Client: An exposed tyrosine stands out from a helix at the site on my target, a bacterial UPF0033 domain-containing protein.

The target sequence is: MSESVATLDITREVCPMTYVRTKLRLETLEAGAVLEIILRGSEPLKNVPRSAREEGHEVVSLDAREDGTHRLVLRKQGR

My starting nanobody is: QVQLVESGGGLVQAGASLRLSCAASGSISSSSESFFGWYRQAPGKQRELVAAIIAFDDSTNYADSVKGRFTISRDRAKNMVYLQMNSLKPEDTAVYYCNFFEVVRGVPRPSWGQGTQVTVSS

Structure prediction before any mutation:
């Protein structure tokens, strides 16, 4: 059940900015909210899901898209 | 390792202004994936991000409840981070924490100050 679905496109971000942008977007969301993130490149694909998990968030899915980007879906951890 | 010390909290009346300061020390890299942030926590509530400034390019983010009233800024030479709080309201009453957040090789590394109390009377 999606009460709040937000989106973030970081395909134009370069390291080191990709998880920081994700973190700041997550900070605006309530626990249980879903954040859809569009990613490009091997570094964000490795680092963003890993950092999200380290901070206790759920990686719901990560799917390749035809345009060379990926769709990452996170659920913000509740208490 | 980064140490953070807040100052500038106090008791003020609604409509007043306060400026919080955060002195940062230790190993701070401007090239890393990082931000300085001000968080606040009111009694019985979750800690919330109020304002952030990204260390790389000084871009800023604000909670909707403070937009137009609060301004985050920094002095890179002095390693100071500031929160200018204008038009204070009773609902701004909270302990305010300075935060430095960085990602090093994919590992989140937050650092927190001890907090400073801001009380806004009606």
């Amino acid at each position: 059940m999606s009460e709040s679905v937000a989106t973030l496109d970081i395909t134009r971000e370069v390291c080191p900015m990709t998880y920081v942008r994700t973190k700041l977007r997550l900070e605006t969301l309530e626990a249980g909210a879903v954040l859809e993130i569009i990613l490009r490149g091997s570094e964000p694909l490795k680092n963003v899901p890993r950092s999200a998990r380290e901070e206790g968030h759920e990686v719901v899915s990560l799917d390749a898209r035809e345009d060379g980007t990926h769709r990452l879906v996170l659920r913000k951890q509740g208490r | 390792q980064v140490q953070l010390v807040e100052s500038g909290g106090g008791l003020v009346q609604a409509g007043a202004s306060l400026r919080l300061s955060c002195a940062a020390s230790g190993s701070i890299s401007s090239s890393s994936e990082s931000f300085f942030g001000w968080y606040r926590q009111a009694p019985g509530k979750q800690r919330e991000l109020v304002a952030a400034i990204i260390a790389f390019d000084d871009s800023t983010n604000y909670a909707d409840s403070v937009k137009g009233r609060f301004t985050i800024s920094r002095d890179r030479a002095k390693n100071m981070v500031y929160l200018q709080m204008n038009s204070l309201k009773p609902e701004d009453t909270a302990v305010y924490y300075c935060n430095f957040f960085e990602v090093v090789r994919g590992v989140p590394r937050p650092s927190w100050g001890q907090g400073t109390q801001v009380t806004v009377s009606s």

Consultant: Numbering runs sequentially along each chain, with no antibody scheme, so that tyrosine is target Y19. All structures and binding changes here are computed, and none is measured in the lab.

Client: Should I prioritize E33T+V103A when choosing binders to make?

Consultant: No, predicted binding falls sharply, and no reliable pose emerges. Binder E33, in CDR1, lies against target P16, M17, Y19 and V20 and hydrogen-bonds to the M17 and Y19 backbone. Binder V103, in CDR3, touches Y19. Shortening both probably leaves this patch poorly covered.

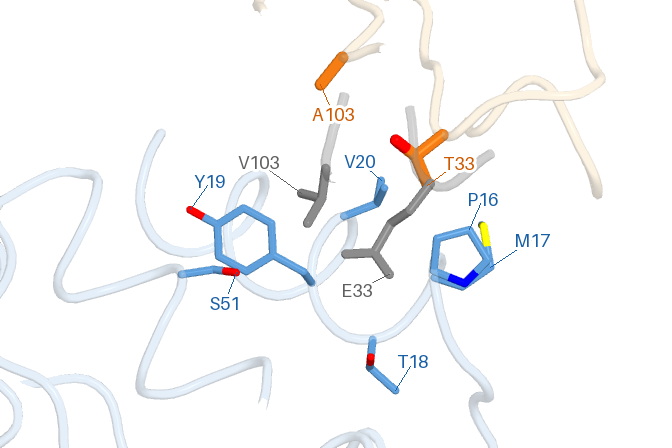
E33T+V103A near target P16, M17 and Y19, with old side chains gray, new ones orange and target residues blue. In every panel, a dashed line is a polar contact in that particular model; only those that persist from model to model count as bonds in the text.

Client: Does S32Q+S34P+A52P+F101W impair binding?

Consultant: Yes, severely in the prediction, which finds no convincing complex. The serines and alanine only graze the target, but prolines could distort their CDRs. Binder F101 fits against target Y19, V20, K23 and E55, where tryptophan may be too bulky.

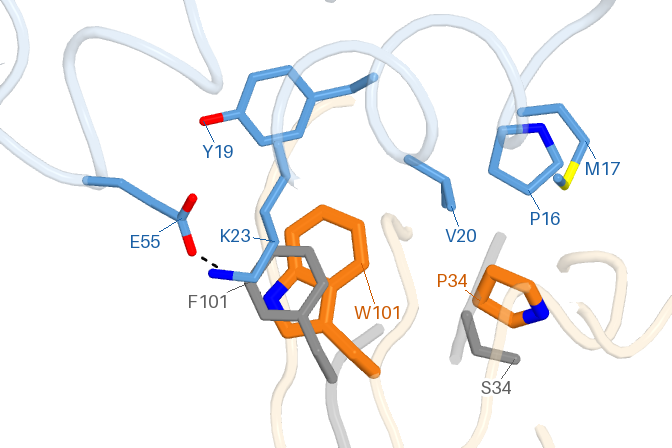
F101W and S34P near target Y19, V20 and K23.

Client: Is S31L+I54N+D57H+S59T expected to increase affinity?

Consultant: No, a large decrease is expected, with the pose uncertain. In the parent sequence, CDR2's I54 covers target M17, V20, R21 and L24, while D57 forms a salt bridge and S59 a hydrogen bond with R21. Losing both a greasy side chain and a charge pair is plausibly costly. Binder S31 has no regular contact.

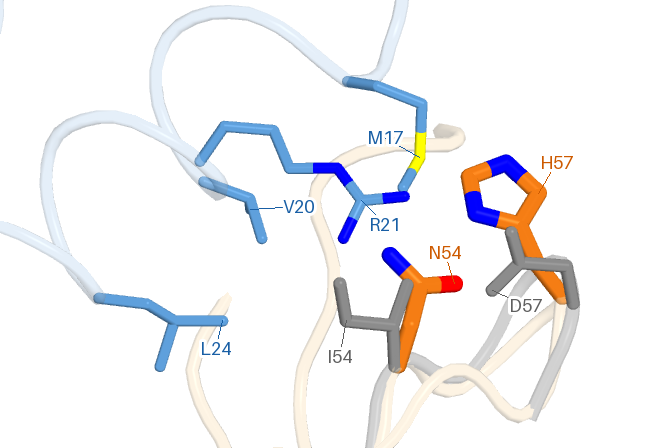
I54N and D57H near target M17, R21 and L24.

Client: Say we engineer in E33F+S59R. Gain, loss or no real change?

Consultant: A predicted loss, and the binder shifts. Its F33 moves to target C15 and E43, and its R59 pairs with target E13 instead of R21. Binder F35 leaves target K23 and L24 for P16, and framework Y39 loses its hydrogen bond to target E27. The new contacts apparently fail to compensate.

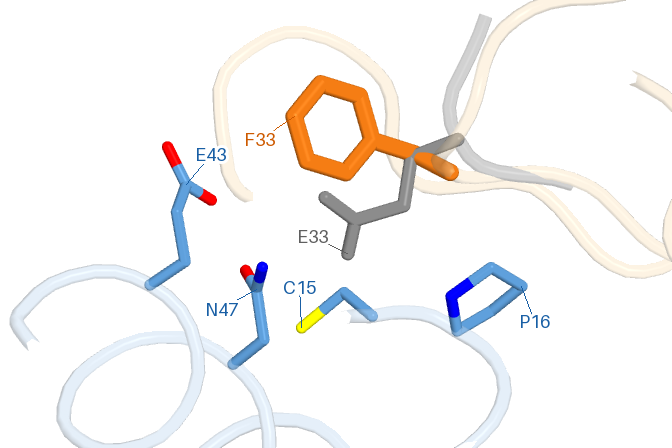
E33F near target C15, P16 and E43.

Client: In which direction does G106D+P108L push binding?

Consultant: Steeply downward in the model, with no dependable pose. In CDR3, the G106 backbone hydrogen-bonds to target S51, and P108 rests on target S51, E54 and E55. Removing proline may loosen the loop, and aspartate adds negative charge near those glutamates.

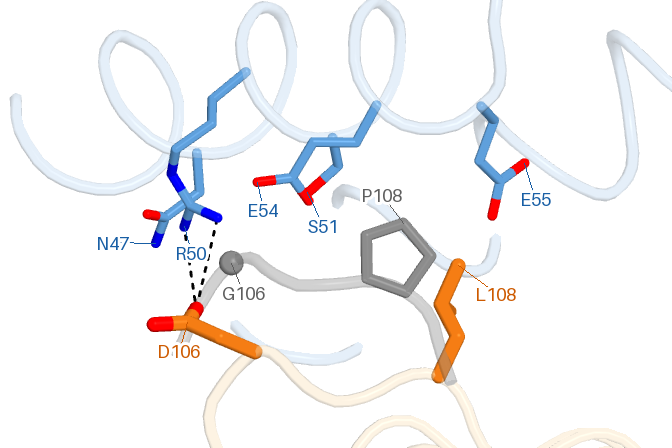
P108L and G106D near target S51, E54 and E55.

Client: Does E33Y+I54V+D57T+R105Y deserve priority?

Consultant: No, predicted binding drops heavily and the placement is unresolved. The variant gives up E33's hydrogen bonds, trims I54 and removes D57's charge partnership with target R21. It also replaces R105, whose backbone bonds to target R50. The blame cannot be pinned on one mutation.

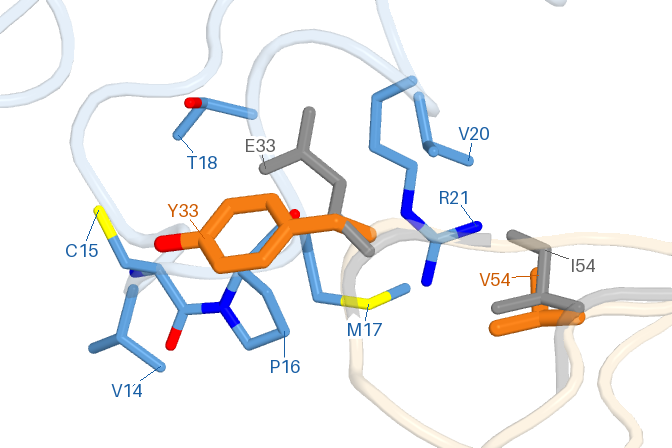
E33Y and I54V near target P16, M17 and R21.

Client: Would S31A+S34R+N61M+G106E hurt binding?

Consultant: Yes, badly, according to a prediction that settles on no pose. Binder S31, S34 and N61 have little or no contact, so lost contacts explain little. Arginine might crowd target V20, or glutamate might disturb the backbone bond to target S51.

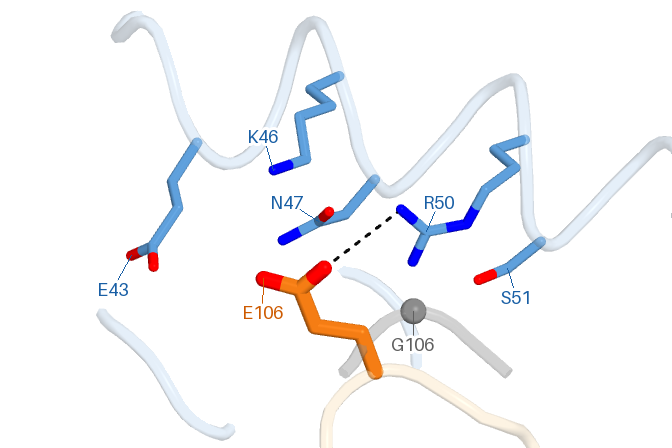
G106E near target N47, R50 and S51.

Client: Should I expect higher affinity from S32D+E33I+S34H+A52G?

Consultant: No, expect much lower affinity and no trustworthy pose. Isoleucine cannot make E33's side-chain hydrogen bonds, and the neighboring mutations put larger polar groups beside nonpolar target P16 and V20. Glycine also removes binder A52's light touch on target L24.

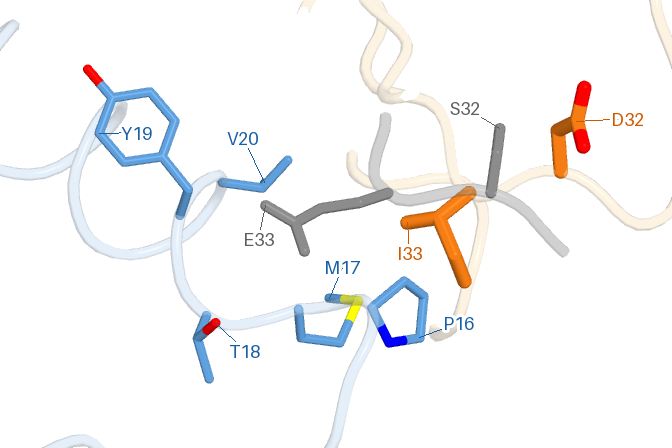
E33I and S32D near target P16, M17 and V20.

Client: Suppose we introduce E33Y+P110E. Gain, loss or neither?

Consultant: A predicted gain, making this the new parent sequence. Binder Y33 lies on target P16 and M17, without glutamate's hydrogen bonds. Where P110 had no lasting contact, E110 forms a salt bridge with target K23, though it is near the like charge of target E55. Binder V103 gains target P16 and P108 gains Y19, while I54 keeps only L24. E33Y also appeared in a much weaker variant, so its companions evidently matter.

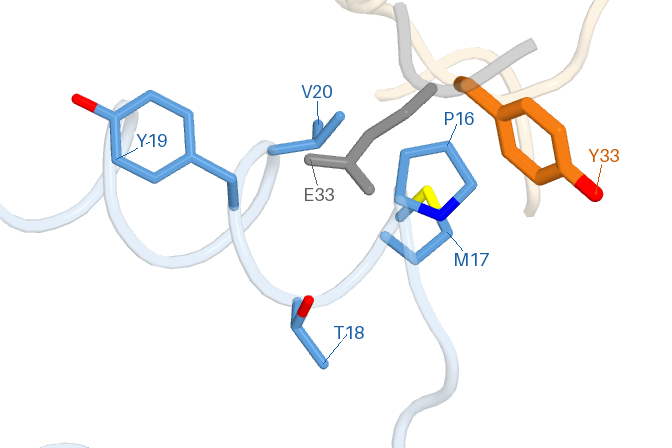
E33Y near target P16, M17 and Y19.

Client: Which way does I54Q+S59T move binding from there?

Consultant: Far downward in the prediction, leaving no credible pose. Binder S59 now only brushes target R21, but I54 still presses on target L24. A polar amide probably suits that leucine poorly, although threonine could contribute to the loss.

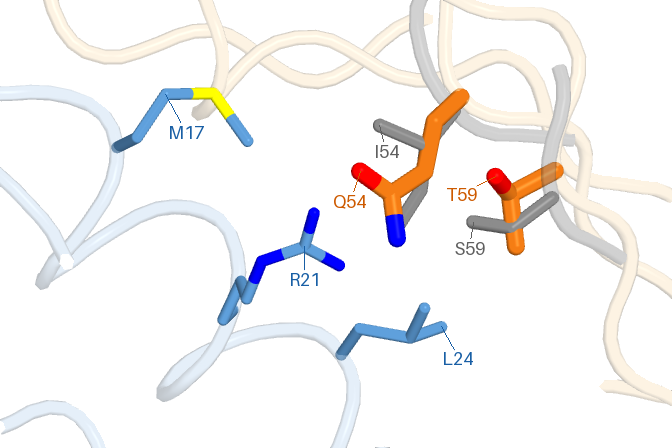
I54Q and S59T near target M17, R21 and L24.

Client: Is S34F+F35V+F101T+P108D one to prioritize?

Consultant: No, modelled binding is much weaker, in a different pose. The parent's F35 covers target K23 and L24, and its F101 covers Y19, V20 and K23. Shrinking both rings likely undermines that core. Binder V35 now meets target V20, F34 and T101 hardly touch anything, and D108 leaves target Y19, S51 and E55 to pair with R21 and R25.

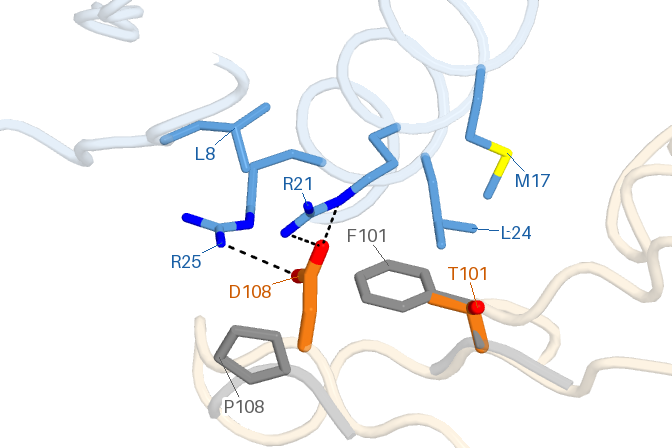
P108D and F101T near target R21, L24 and R25.

Client: Does S29A+F56K+D58G+V107R impair binding?

Consultant: No, predicted binding improves, and all four mutations carry forward. Binder K56 lies against target M17 as phenylalanine did, presumably through its hydrocarbon stem. Unlike valine, R107 reaches the target, forming a salt bridge with E54 despite nearby R50. That bridge is a plausible source of the gain. Binder positions 29 and 58 make no consistent contact before or after.

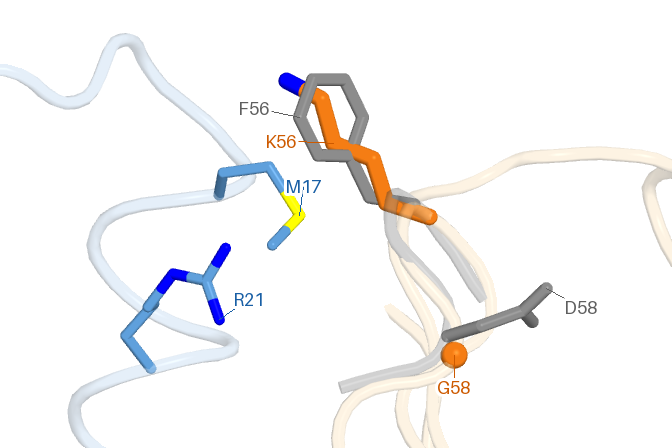
F56K and D58G near target M17 and R21.

Client: Is an affinity increase expected from S59N+G106L?

Consultant: Yes, an increase is expected, and this becomes the parent sequence. Binder L106 keeps the backbone hydrogen bond that glycine now makes to target R50 and adds nonpolar contact with target P16. Binder R107 also settles against target E54. N59 loses serine's faint contact with target R21, so leucine seems the likelier contributor.

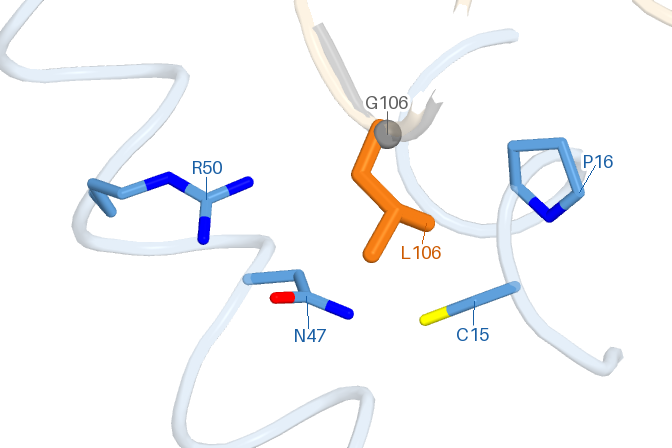
G106L near target P16, N47 and R50.

Client: Say we add K56I+F101L. Gain, loss or no real change?

Consultant: A large predicted loss. Binder I56 no longer reaches target M17, and L101 keeps target K23 but loses Y19 and V20. Leucine is still hydrophobic, but seemingly cannot span what the flat ring does.

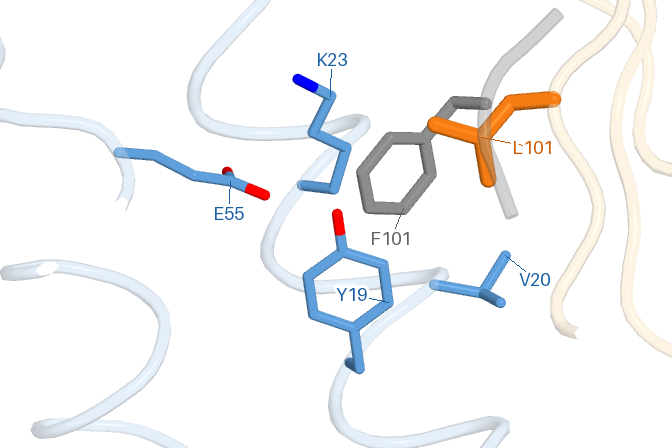
F101L near target Y19, V20 and K23.

Client: Where does S34Q+F35Y+P108Y+E110D push binding?

Consultant: Strongly downward in the model, with the binder docked differently. Its Y35 and D110 turn to target R75, Y108 moves to the strands around target E3 and V34, and Q34 has no stable contact. Shortening E110, which pairs with target K23 and R79 in the parent, may help dislodge it, as may enlarging F35 and P108.

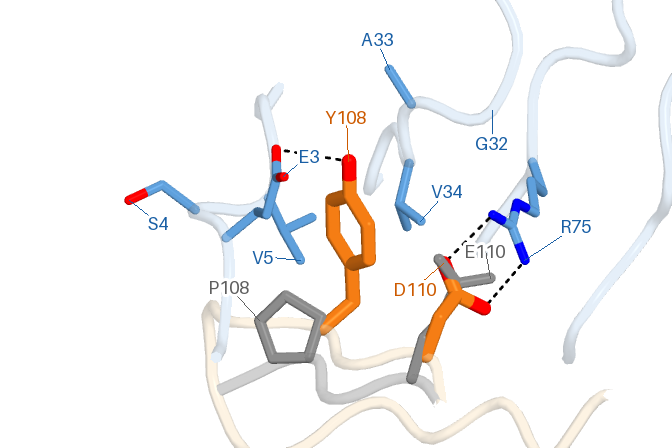
P108Y and E110D near target E3, V34 and R75.

Client: Should I prioritize Y33F+V103F?

Consultant: No, predicted binding falls a long way. Binder F33 keeps target P16 but loses M17, and F103 keeps P16 and Y19 but loses V20. Binder F101 also loses target V20, and K56 loses M17, despite new contacts from binder Q46 and I54. The larger ring at 103 may wedge the surfaces apart, though the missing hydroxyl at 33 could matter too.

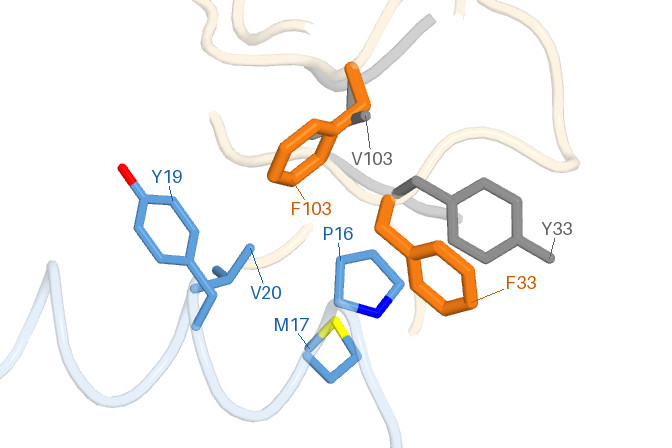
V103F and Y33F near target P16, M17 and V20.

Client: Which design comes out best overall?

Consultant: The one combining E33Y+P110E, S29A+F56K+D58G+V107R and S59N+G106L. Its predicted binding is far better than the start's, with a confidently modelled interface.

Its sequence is: QVQLVESGGGLVQAGASLRLSCAASGSIASSSYSFFGWYRQAPGKQRELVAAIIAKDGNTNYADSVKGRFTISRDRAKNMVYLQMNSLKPEDTAVYYCNFFEVVRLRPRESWGQGTQVTVSS

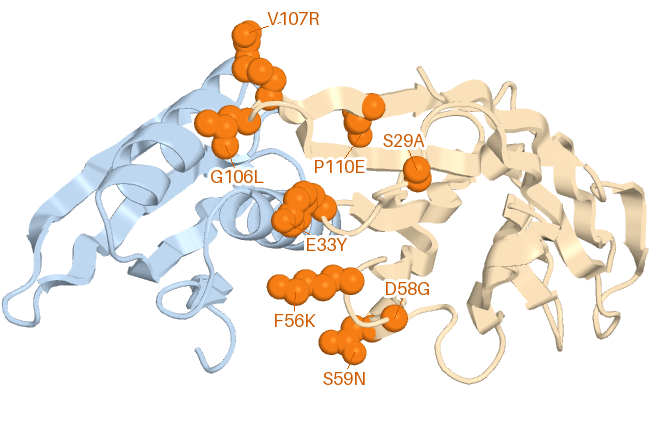
The whole final complex, with the target pale blue, the binder pale orange and side chains that differ from the start as orange spheres.

Client: So what does this target want from a binder?

Consultant: The predictions favor close nonpolar cover of target P16, M17, Y19, V20 and L24. On the binder, that means phenylalanines at 35 and 101, tyrosine at 33, compact V103 and P108, and aliphatic I54 and L106, with K56 reaching target M17. Around that core, they favor complementary polar groups: binder D57 for target R21, R107 for E54, E110 for K23 and R79, and Y39 for E27.

Every variant combines mutations, so individual preferences remain inferences. The predictions argue against resizing F35 or F101, replacing P108, making position 54 polar, putting an acid at 106 or removing the charge at 57.